# Editing a nanobody against a bacterial antibiotic biosynthesis monooxygenase

An aspartate projects from a loop at one end of this site on a bacterial antibiotic biosynthesis monooxygenase. Beside it, a valine- and proline-bearing loop runs into a strand, flanked by charged helical residues. All structures and outcomes here are computed, and none has been checked by experiment.

Target sequence: MAVRVFIEREIDPGNEIKLHNLLLKLRAKAIQARGYISGQTLRSVDDPNRFLVISTWNSLEEWRNWENDPDRKAIQEEIDKLLRVPSRVSVYVYE

Starting nanobody: EVQLVESGGGLVQPGGSLRLSCAASGFTFSDYAMSWVRQAPGKGLEWIGRISTEGNTYYNPSLKSLVTISRDNSKNTLYLQMNSLRAEDTATYYCARGFSVYGGRVDLNAPGSYWGQGTTVTVSS

A model of the two together, with the target as the first chain:
């Protein structure tokens, strides 16, 4: 059963370019992962430091395998340094 | 191996103050943002706040006036100062590195999360 994954991130001001580059690296790895379907990166019109990544995966298990991927974890550690609050993750199934 | 060891918990009277410490080892402490979380008995994990590598602090709005987070990179130590303590602040307090919030809840067992065993604070008269 396919899932949609929503990841909200809020950066310290001035880290937009660094986050952009890290998200590109993350996407490049994710598109090679088993079960990846699609992804989008969105930026809030109301708060320029707030970002939303929406990805679609063929199954919850494949999302969790990607979530545990060592390359993902390394990139996410670098992303975490740019954030003012922890990343917020929500996973939904289609109804 | 990443290790985080909290200390400084104990019994304190309502209205009192307490400073918790977290000794970090197994990684370059100054390269990481650090957080405090807590768990009251029978409750879920609650994020308290975060301090960046540059020392910028961000707090849970409901706790903002009660807590102060600081770090000493030369000692690899994270601190939590708590003032005007209330019975509802009774909890186990954890320091953490690298976690995310899932579905509105803190999950310290999530991939890439590191956390200590915690130190218990009891606020009782």
């Amino acid at each position: 059963m396919a899932v949609r994954v929503f990841i909200e991130r809020e950066i310290d001001p001035g880290n937009e370019i660094k986050l952009h580059n890290l998200l590109l690296k993350l996407r490049a790895k994710a598109i090679q992962a088993r079960g990846y379907i699609s992804g989008q990166t969105l930026r809030s019109v109301d708060d320029p430091n707030r970002f939303l990544v929406i990805s679609t995966w063929n199954s919850l298990e494949e999302w969790r395998n990607w979530e545990n991927d060592p390359d993902r974890k390394a990139i996410q550690e670098e992303i975490d340094k740019l954030l003012r609050v922890p990343s917020r993750v929500s996973v939904y199934v289609y109804e | 191996e990443v290790q985080l060891v909290e200390s400084g918990g104990g019994l304190v009277q309502p209205g009192g103050s307490l400073r918790l410490s977290c000794a970090a080892s197994g990684f370059t402490f100054s390269d990481y943002a650090m957080s405090w979380v807590r768990q009251a008995p029978g409750k879920g994990l609650e994020w308290i706040g975060r301090i960046s590598t540059e020392g910028n602090t961000y707090y849970n709005p409901s706790l903002k006036s009660l807590v102060t987070i600081s770090r000493d990179n030369s000692k690899n130590t994270l601190y939590l100062q708590m003032n005007s303590l209330r019975a509802e602040d009774t909890a186990t307090y954890y320091c953490a590195r690298g976690f995310s919030v899932y579905g509105g809840r803190v999950d310290l067992n999530a991939p890439g999360s590191y956390w200590g065993q915690g130190t218990t604070v009891t606020v009782s008269s």

Each round edits the working design, the best nanobody so far, and is compared with it. Residues belong to the nanobody unless marked as the target's.

## Round 1: Tyr102 to Arg

Tyr102 in CDR3 hydrogen-bonds to target Glu67 and rests against target Val89. The variant scores below the working design. Its placement is uncertain, but losing the ring's packing may outweigh adding a complementary charge.

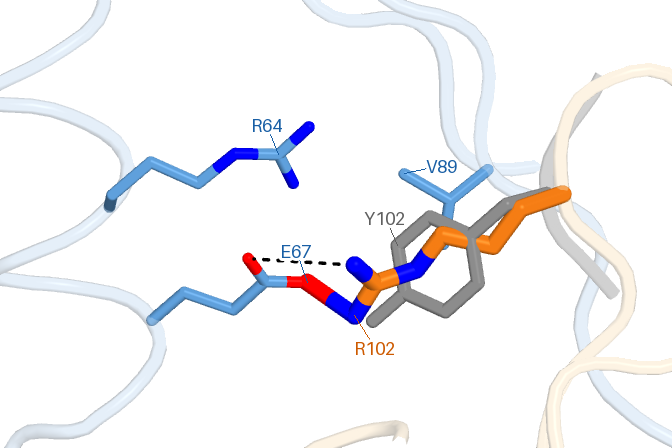
Tyr102 to Arg near target Arg64, Glu67 and Val89, with the old side chain gray, the new orange and the target blue. Each close-up shows one of several predicted models, with close polar atoms joined by dashes; the discussion ignores those that don't recur across predictions.

## Round 2: Arg50 to Leu, Tyr58 to Glu, Arg97 to His

In CDR2, Arg50 forms a salt bridge with target Asp80, and Tyr58 hydrogen-bonds to target Asp12. Arg97 in CDR3 pairs with target Glu77. Together the edits score far below the working design, with no reliable pose. Removing two positive charges and adding a negative one probably suits this acidic surface poorly.

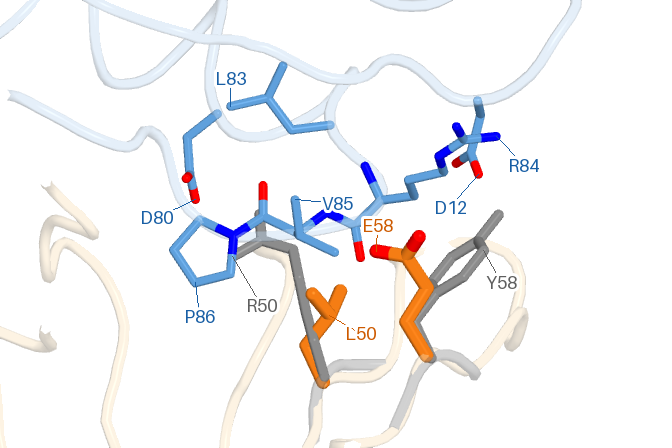
Arg50 to Leu and Tyr58 to Glu, overlaid on the earlier pose near target Asp12 and Asp80.

## Round 3: Ser100 to Thr

Ser100 in CDR3 lies against target Ser87. Threonine scores far below it. The model cannot place this variant confidently; the extra methyl may fit poorly in the loop as it stands.

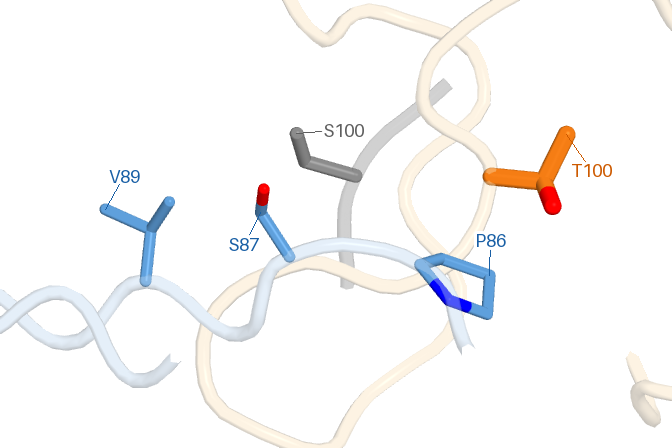
Ser100 to Thr, overlaid on the earlier pose near target Pro86, Ser87 and Val89.

## Round 4: Tyr58 to Arg, Phe99 to Leu, Ser100 to Val

Tyr58 touches target Asp12 and Arg84, Phe99 covers target Pro86, and Ser100 meets target Ser87. The result scores far below the working design and lacks a dependable pose. Repulsion from target Arg84 or branching at position 100 could contribute.

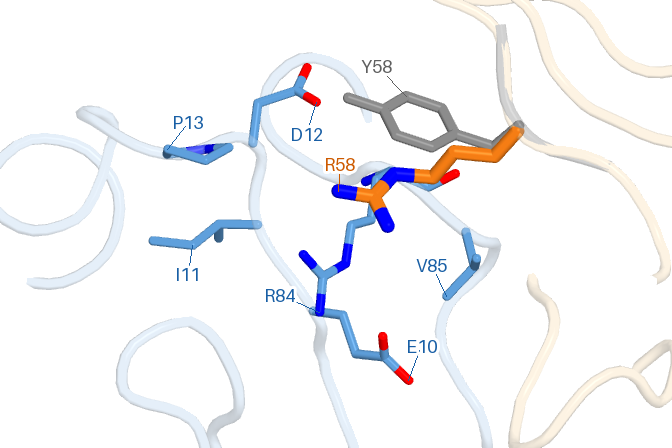
Tyr58 to Arg, overlaid on the earlier pose near target Asp12 and Arg84.

## Round 5: Phe99 to Pro, Tyr114 to Lys

In CDR3, Phe99 sits on target Pro86 and Tyr114 grazes target Glu77. This pair scores far below the working design. No clear pose emerges, perhaps because proline restricts the loop's backbone.

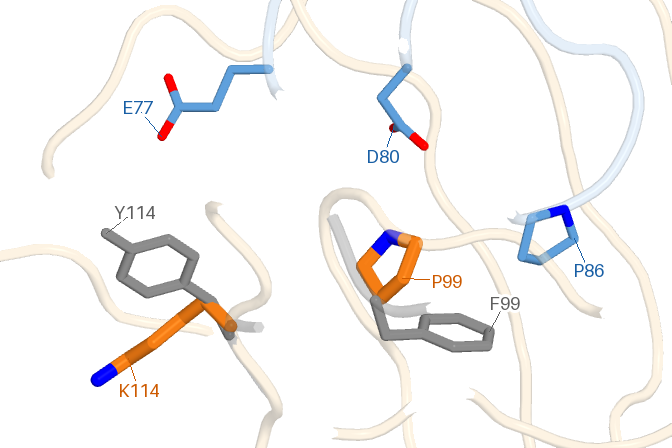
Phe99 to Pro and Tyr114 to Lys, overlaid on the earlier pose near target Glu77 and Pro86.

## Round 6: Asn56 to Ser, Val101 to Ile, Ser113 to Leu

Asn56 brushes target Asp12, Val101 pairs its backbone with target Ser87 and Val89, and Ser113 has no steady partner. The variant scores below the working design. With its position uncertain, contacts offer no explanation.

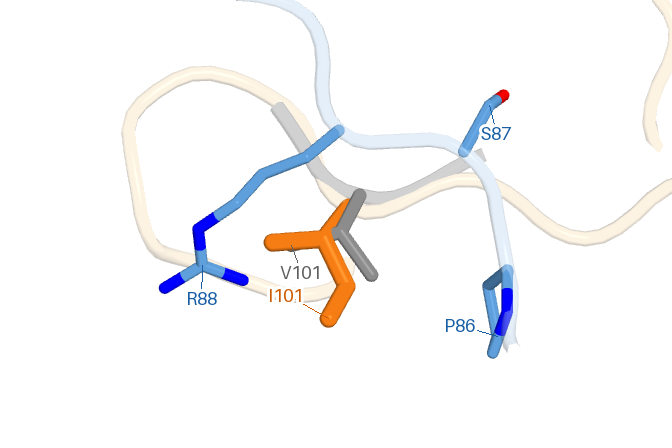
Val101 to Ile beside target Pro86, Ser87 and Arg88.

## Round 7: Glu54 to Asp, Asn56 to Ser, Ser113 to Leu

Only Asn56 reaches the target, lightly, at its Asp12. The set scores far below the working design, which remains the starting sequence. There is no trustworthy pose, though aspartate at CDR2 position 54 might hold its charge unfavorably near target Asp12.

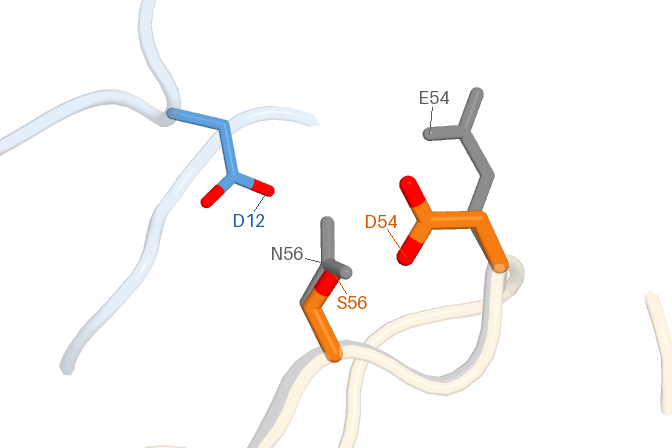
Glu54 to Asp and Asn56 to Ser, overlaid on the earlier pose near target Asp12.

## Round 8: Glu54 to Ser, Val101 to Met

Glu54 makes no lasting contact, while Val101 leans on target Arg88. The pair scores above the working design, and both edits carry forward.

Ser54 and nearby Ser52 now hydrogen-bond to target Asp12. Met101 keeps the backbone pairing and adds contact with target Pro86. Relief of charge repulsion, longer nonpolar reach or both could explain the gain.

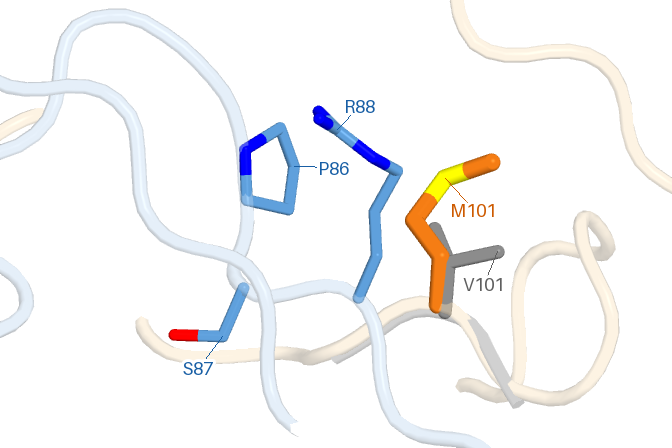
Val101 to Met beside target Pro86, Ser87 and Arg88.

## Round 9: Ser52 to Ala

Ser52 in CDR2 hydrogen-bonds to target Asp12. Alanine scores above it and is kept. Its methyl rests against that aspartate, while Arg50 loses its packing against target Leu83. With other donors nearby, the hydroxyl may not repay the cost of shedding water.

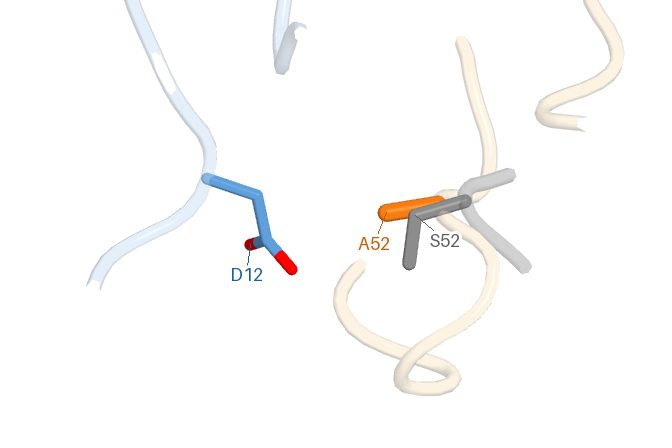
Ser52 to Ala beside target Asp12.

## Round 10: Ser113 to Thr

Ser113 in CDR3 has no stable target contact. The edit scores about level with the working design and is not kept. Threonine finds no partner either, which likely explains the tie.

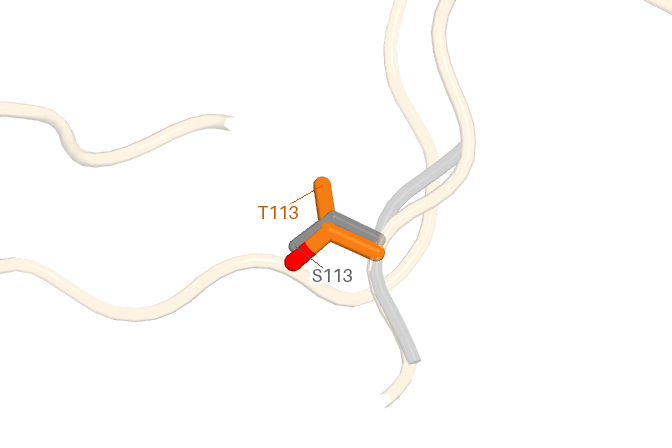
Ser113 to Thr, with no target residue close enough to draw.

## Round 11: Tyr102 to Arg, Arg105 to Lys

Tyr102 contacts target Glu67 and Val89; Arg105 has no regular partner. The combination scores below the working design. Arg102 forms a salt bridge with target Glu67 but approaches target Arg64, and Lys105 stays unengaged. Repulsion and lost ring packing may outweigh the bridge.

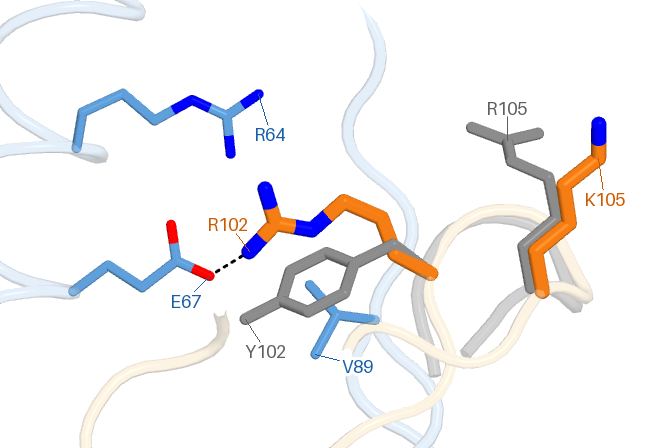
Tyr102 to Arg and Arg105 to Lys, with target Arg64, Glu67 and Val89.

## Round 12: Phe99 to Gly, Ser100 to Thr, Tyr102 to Arg

Phe99 and Ser100 lie along target Pro86 and Ser87, and Tyr102 bonds to target Glu67. This trio scores above the working design, and all three edits carry forward.

Gly99 only skims the target, Thr100 meets target Val89, and Arg102 bridges to target Glu67 without the close approach to target Arg64. Gly103 loses its backbone bond to target Val89. Thr100 and Arg102 each fared poorly in earlier settings, so glycine may let the loop rearrange to accommodate them, although no variant isolates its effect.

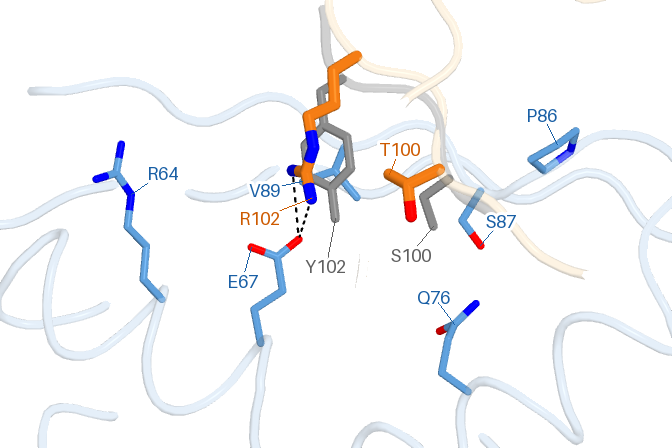
Tyr102 to Arg and Ser100 to Thr near target Arg64, Glu67 and Val89.

## Round 13: Tyr32 to Asp, Gly99 to Tyr

Tyr32 in CDR1 hydrogen-bonds to target Glu77 and lies against target Lys81; Gly99 skims target Asp80, Pro86 and Ser87. The variant scores far below the working design. Asp32 retains only a faint touch on target Lys81, and Tyr99 covers target Pro86. Lost helix contacts and renewed bulk in CDR3 are both plausible causes.

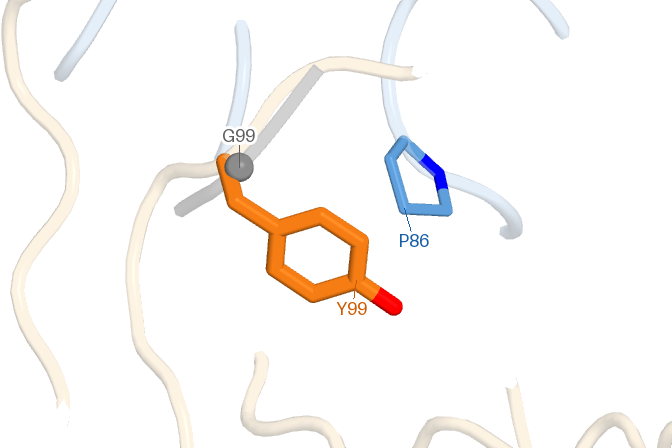
Gly99 to Tyr beside target Pro86.

## Round 14: Gly98 to Asn, Thr100 to Lys

Gly98 lightly meets target Asp80 and Pro86, while Thr100 rests on target Val89. These edits score far below the working design and leave the pose unresolved. Larger side chains may crowd this part of CDR3.

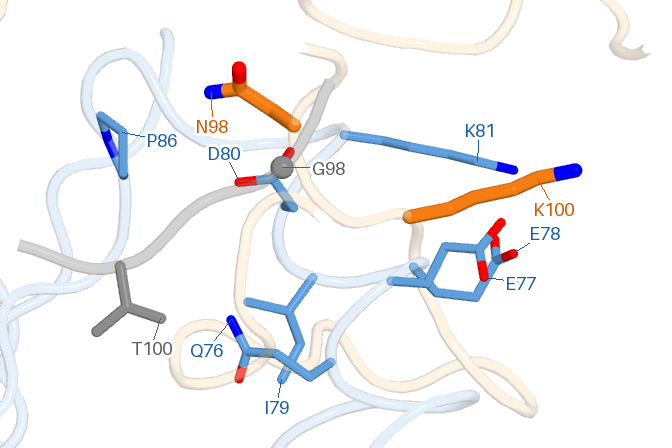
Gly98 to Asn and Thr100 to Lys, overlaid on the earlier pose near target Gln76, Asp80 and Pro86.

## Round 15: Asp31 to Ser, Gly99 to Ala, Tyr114 to Leu

All three make glancing contacts: Asp31 with target Lys81, Gly99 around target Pro86, and Tyr114 with target Lys73. The set scores below the working design. Leu114 loses its contact and the others persist, which explains little. Alanine might limit the loop's flexibility.

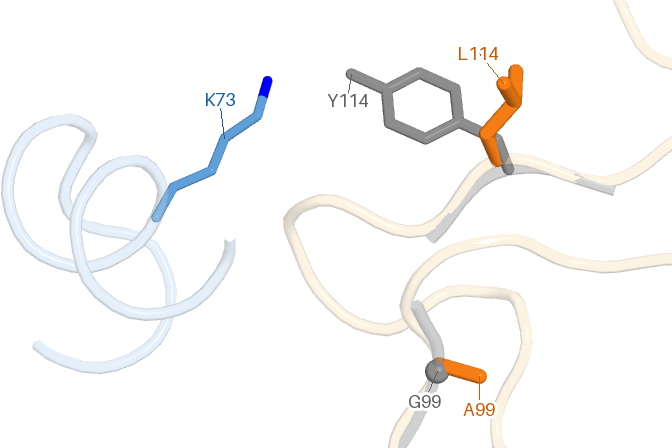
Gly99 to Ala and Tyr114 to Leu, with target Lys73.

## Round 16: Asp31 to Asn, Ser54 to Asp, Arg102 to Tyr

Asp31 grazes target Lys81, Ser54 bonds to target Asp12, and Arg102 pairs with target Glu67. The result scores far below the working design.

Asn31 changes little, Asp54 puts like charge beside target Asp12, and Tyr102 trades the salt bridge for a hydrogen bond and contact with target Val89. Tyr32, Arg50 and Ala52 each lose a contact. Repulsion at position 54 is a likely contributor, consistent with round 7.

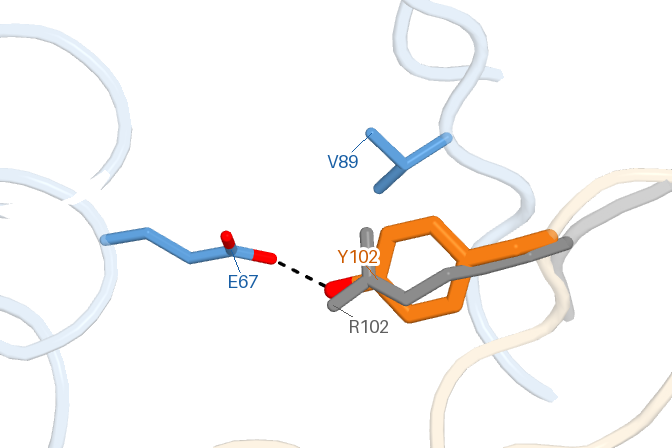
Arg102 to Tyr beside target Glu67 and Val89.

## Round 17: Ala33 to Tyr

Ala33 in CDR1 just reaches target Asp80, Lys81 and Leu83. Tyrosine scores far below it. The new side chain bonds to target Asp12 and lies along target Lys81 through Leu83, but Tyr32 loses target Glu77 and Ala52 loses target Asp12. Its bulk apparently displaces useful neighbors.

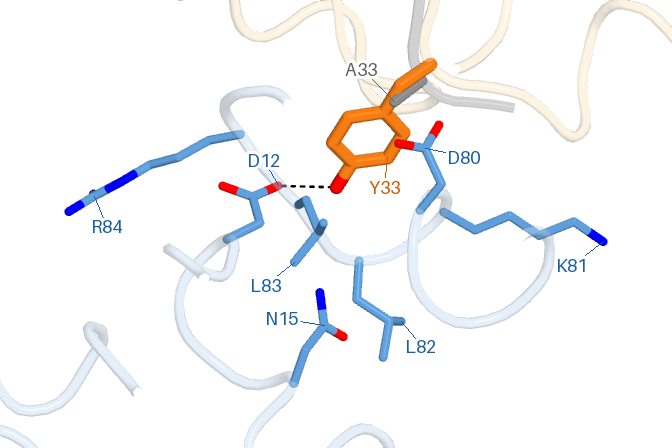
Ala33 to Tyr among target Asp12, Lys81, Leu82 and Leu83.

## Round 18: Ser54 to Ala, Met101 to Phe

Ser54 hydrogen-bonds to target Asp12, and Met101 lies across target Pro86 and Arg88. The pair scores below the working design. Phe101 adds contact with target Val85, but Ala54 cannot keep the hydrogen bond, Tyr32 loses its bond to target Glu77, and Arg50 leaves target Pro86. Those losses probably outweigh the extra packing.

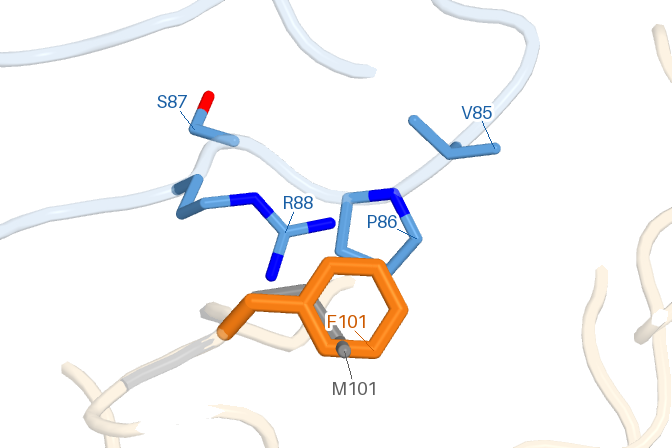
Met101 to Phe beside target Val85, Pro86 and Arg88.

## The resulting design

The best design comes from round 12 and scores far above the start, with a confidently predicted interface. It carries Ser52 to Ala, Glu54 to Ser, Phe99 to Gly, Ser100 to Thr, Val101 to Met and Tyr102 to Arg.

Final sequence: EVQLVESGGGLVQPGGSLRLSCAASGFTFSDYAMSWVRQAPGKGLEWIGRIATSGNTYYNPSLKSLVTISRDNSKNTLYLQMNSLRAEDTATYYCARGGTMRGGRVDLNAPGSYWGQGTTVTVSS

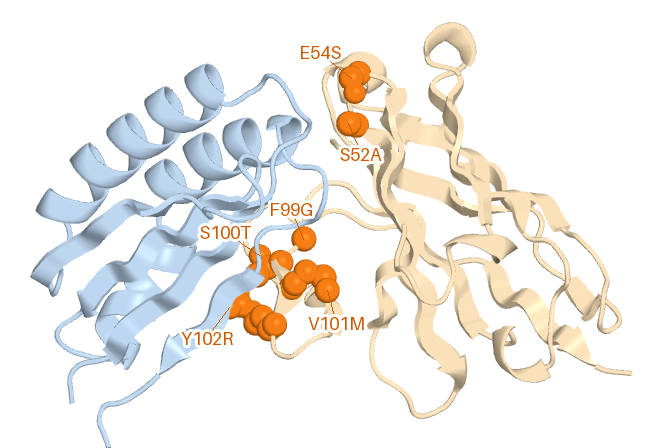
The final complex, with the target pale blue, the nanobody pale orange and changed side chains as orange spheres.

## What this target wants

The predictions favor neutral hydrogen-bond donors around target Asp12, supplied by Ser54, Asn56 and Tyr58, with a small Ala52 alongside. The acidic helical residues take positive partners: Arg50 for target Asp80, Arg97 for target Glu77 (supported by Tyr32), and Arg102 for target Glu67.

Along the target's loop and strand, the favored arrangement has framework Trp47 covering target Val85 and Pro86, and flexible, nonpolar Met101 pairing its backbone with target Ser87 and Val89. Thr100 and Arg102 are favored only as a set with Gly99.

The predictions argue against acidic side chains near target Asp12, bulk at position 33 and, less certainly, enlarging Gly98 or Gly99 in the final loop. They also disfavor added contacts that displace established hydrogen bonds.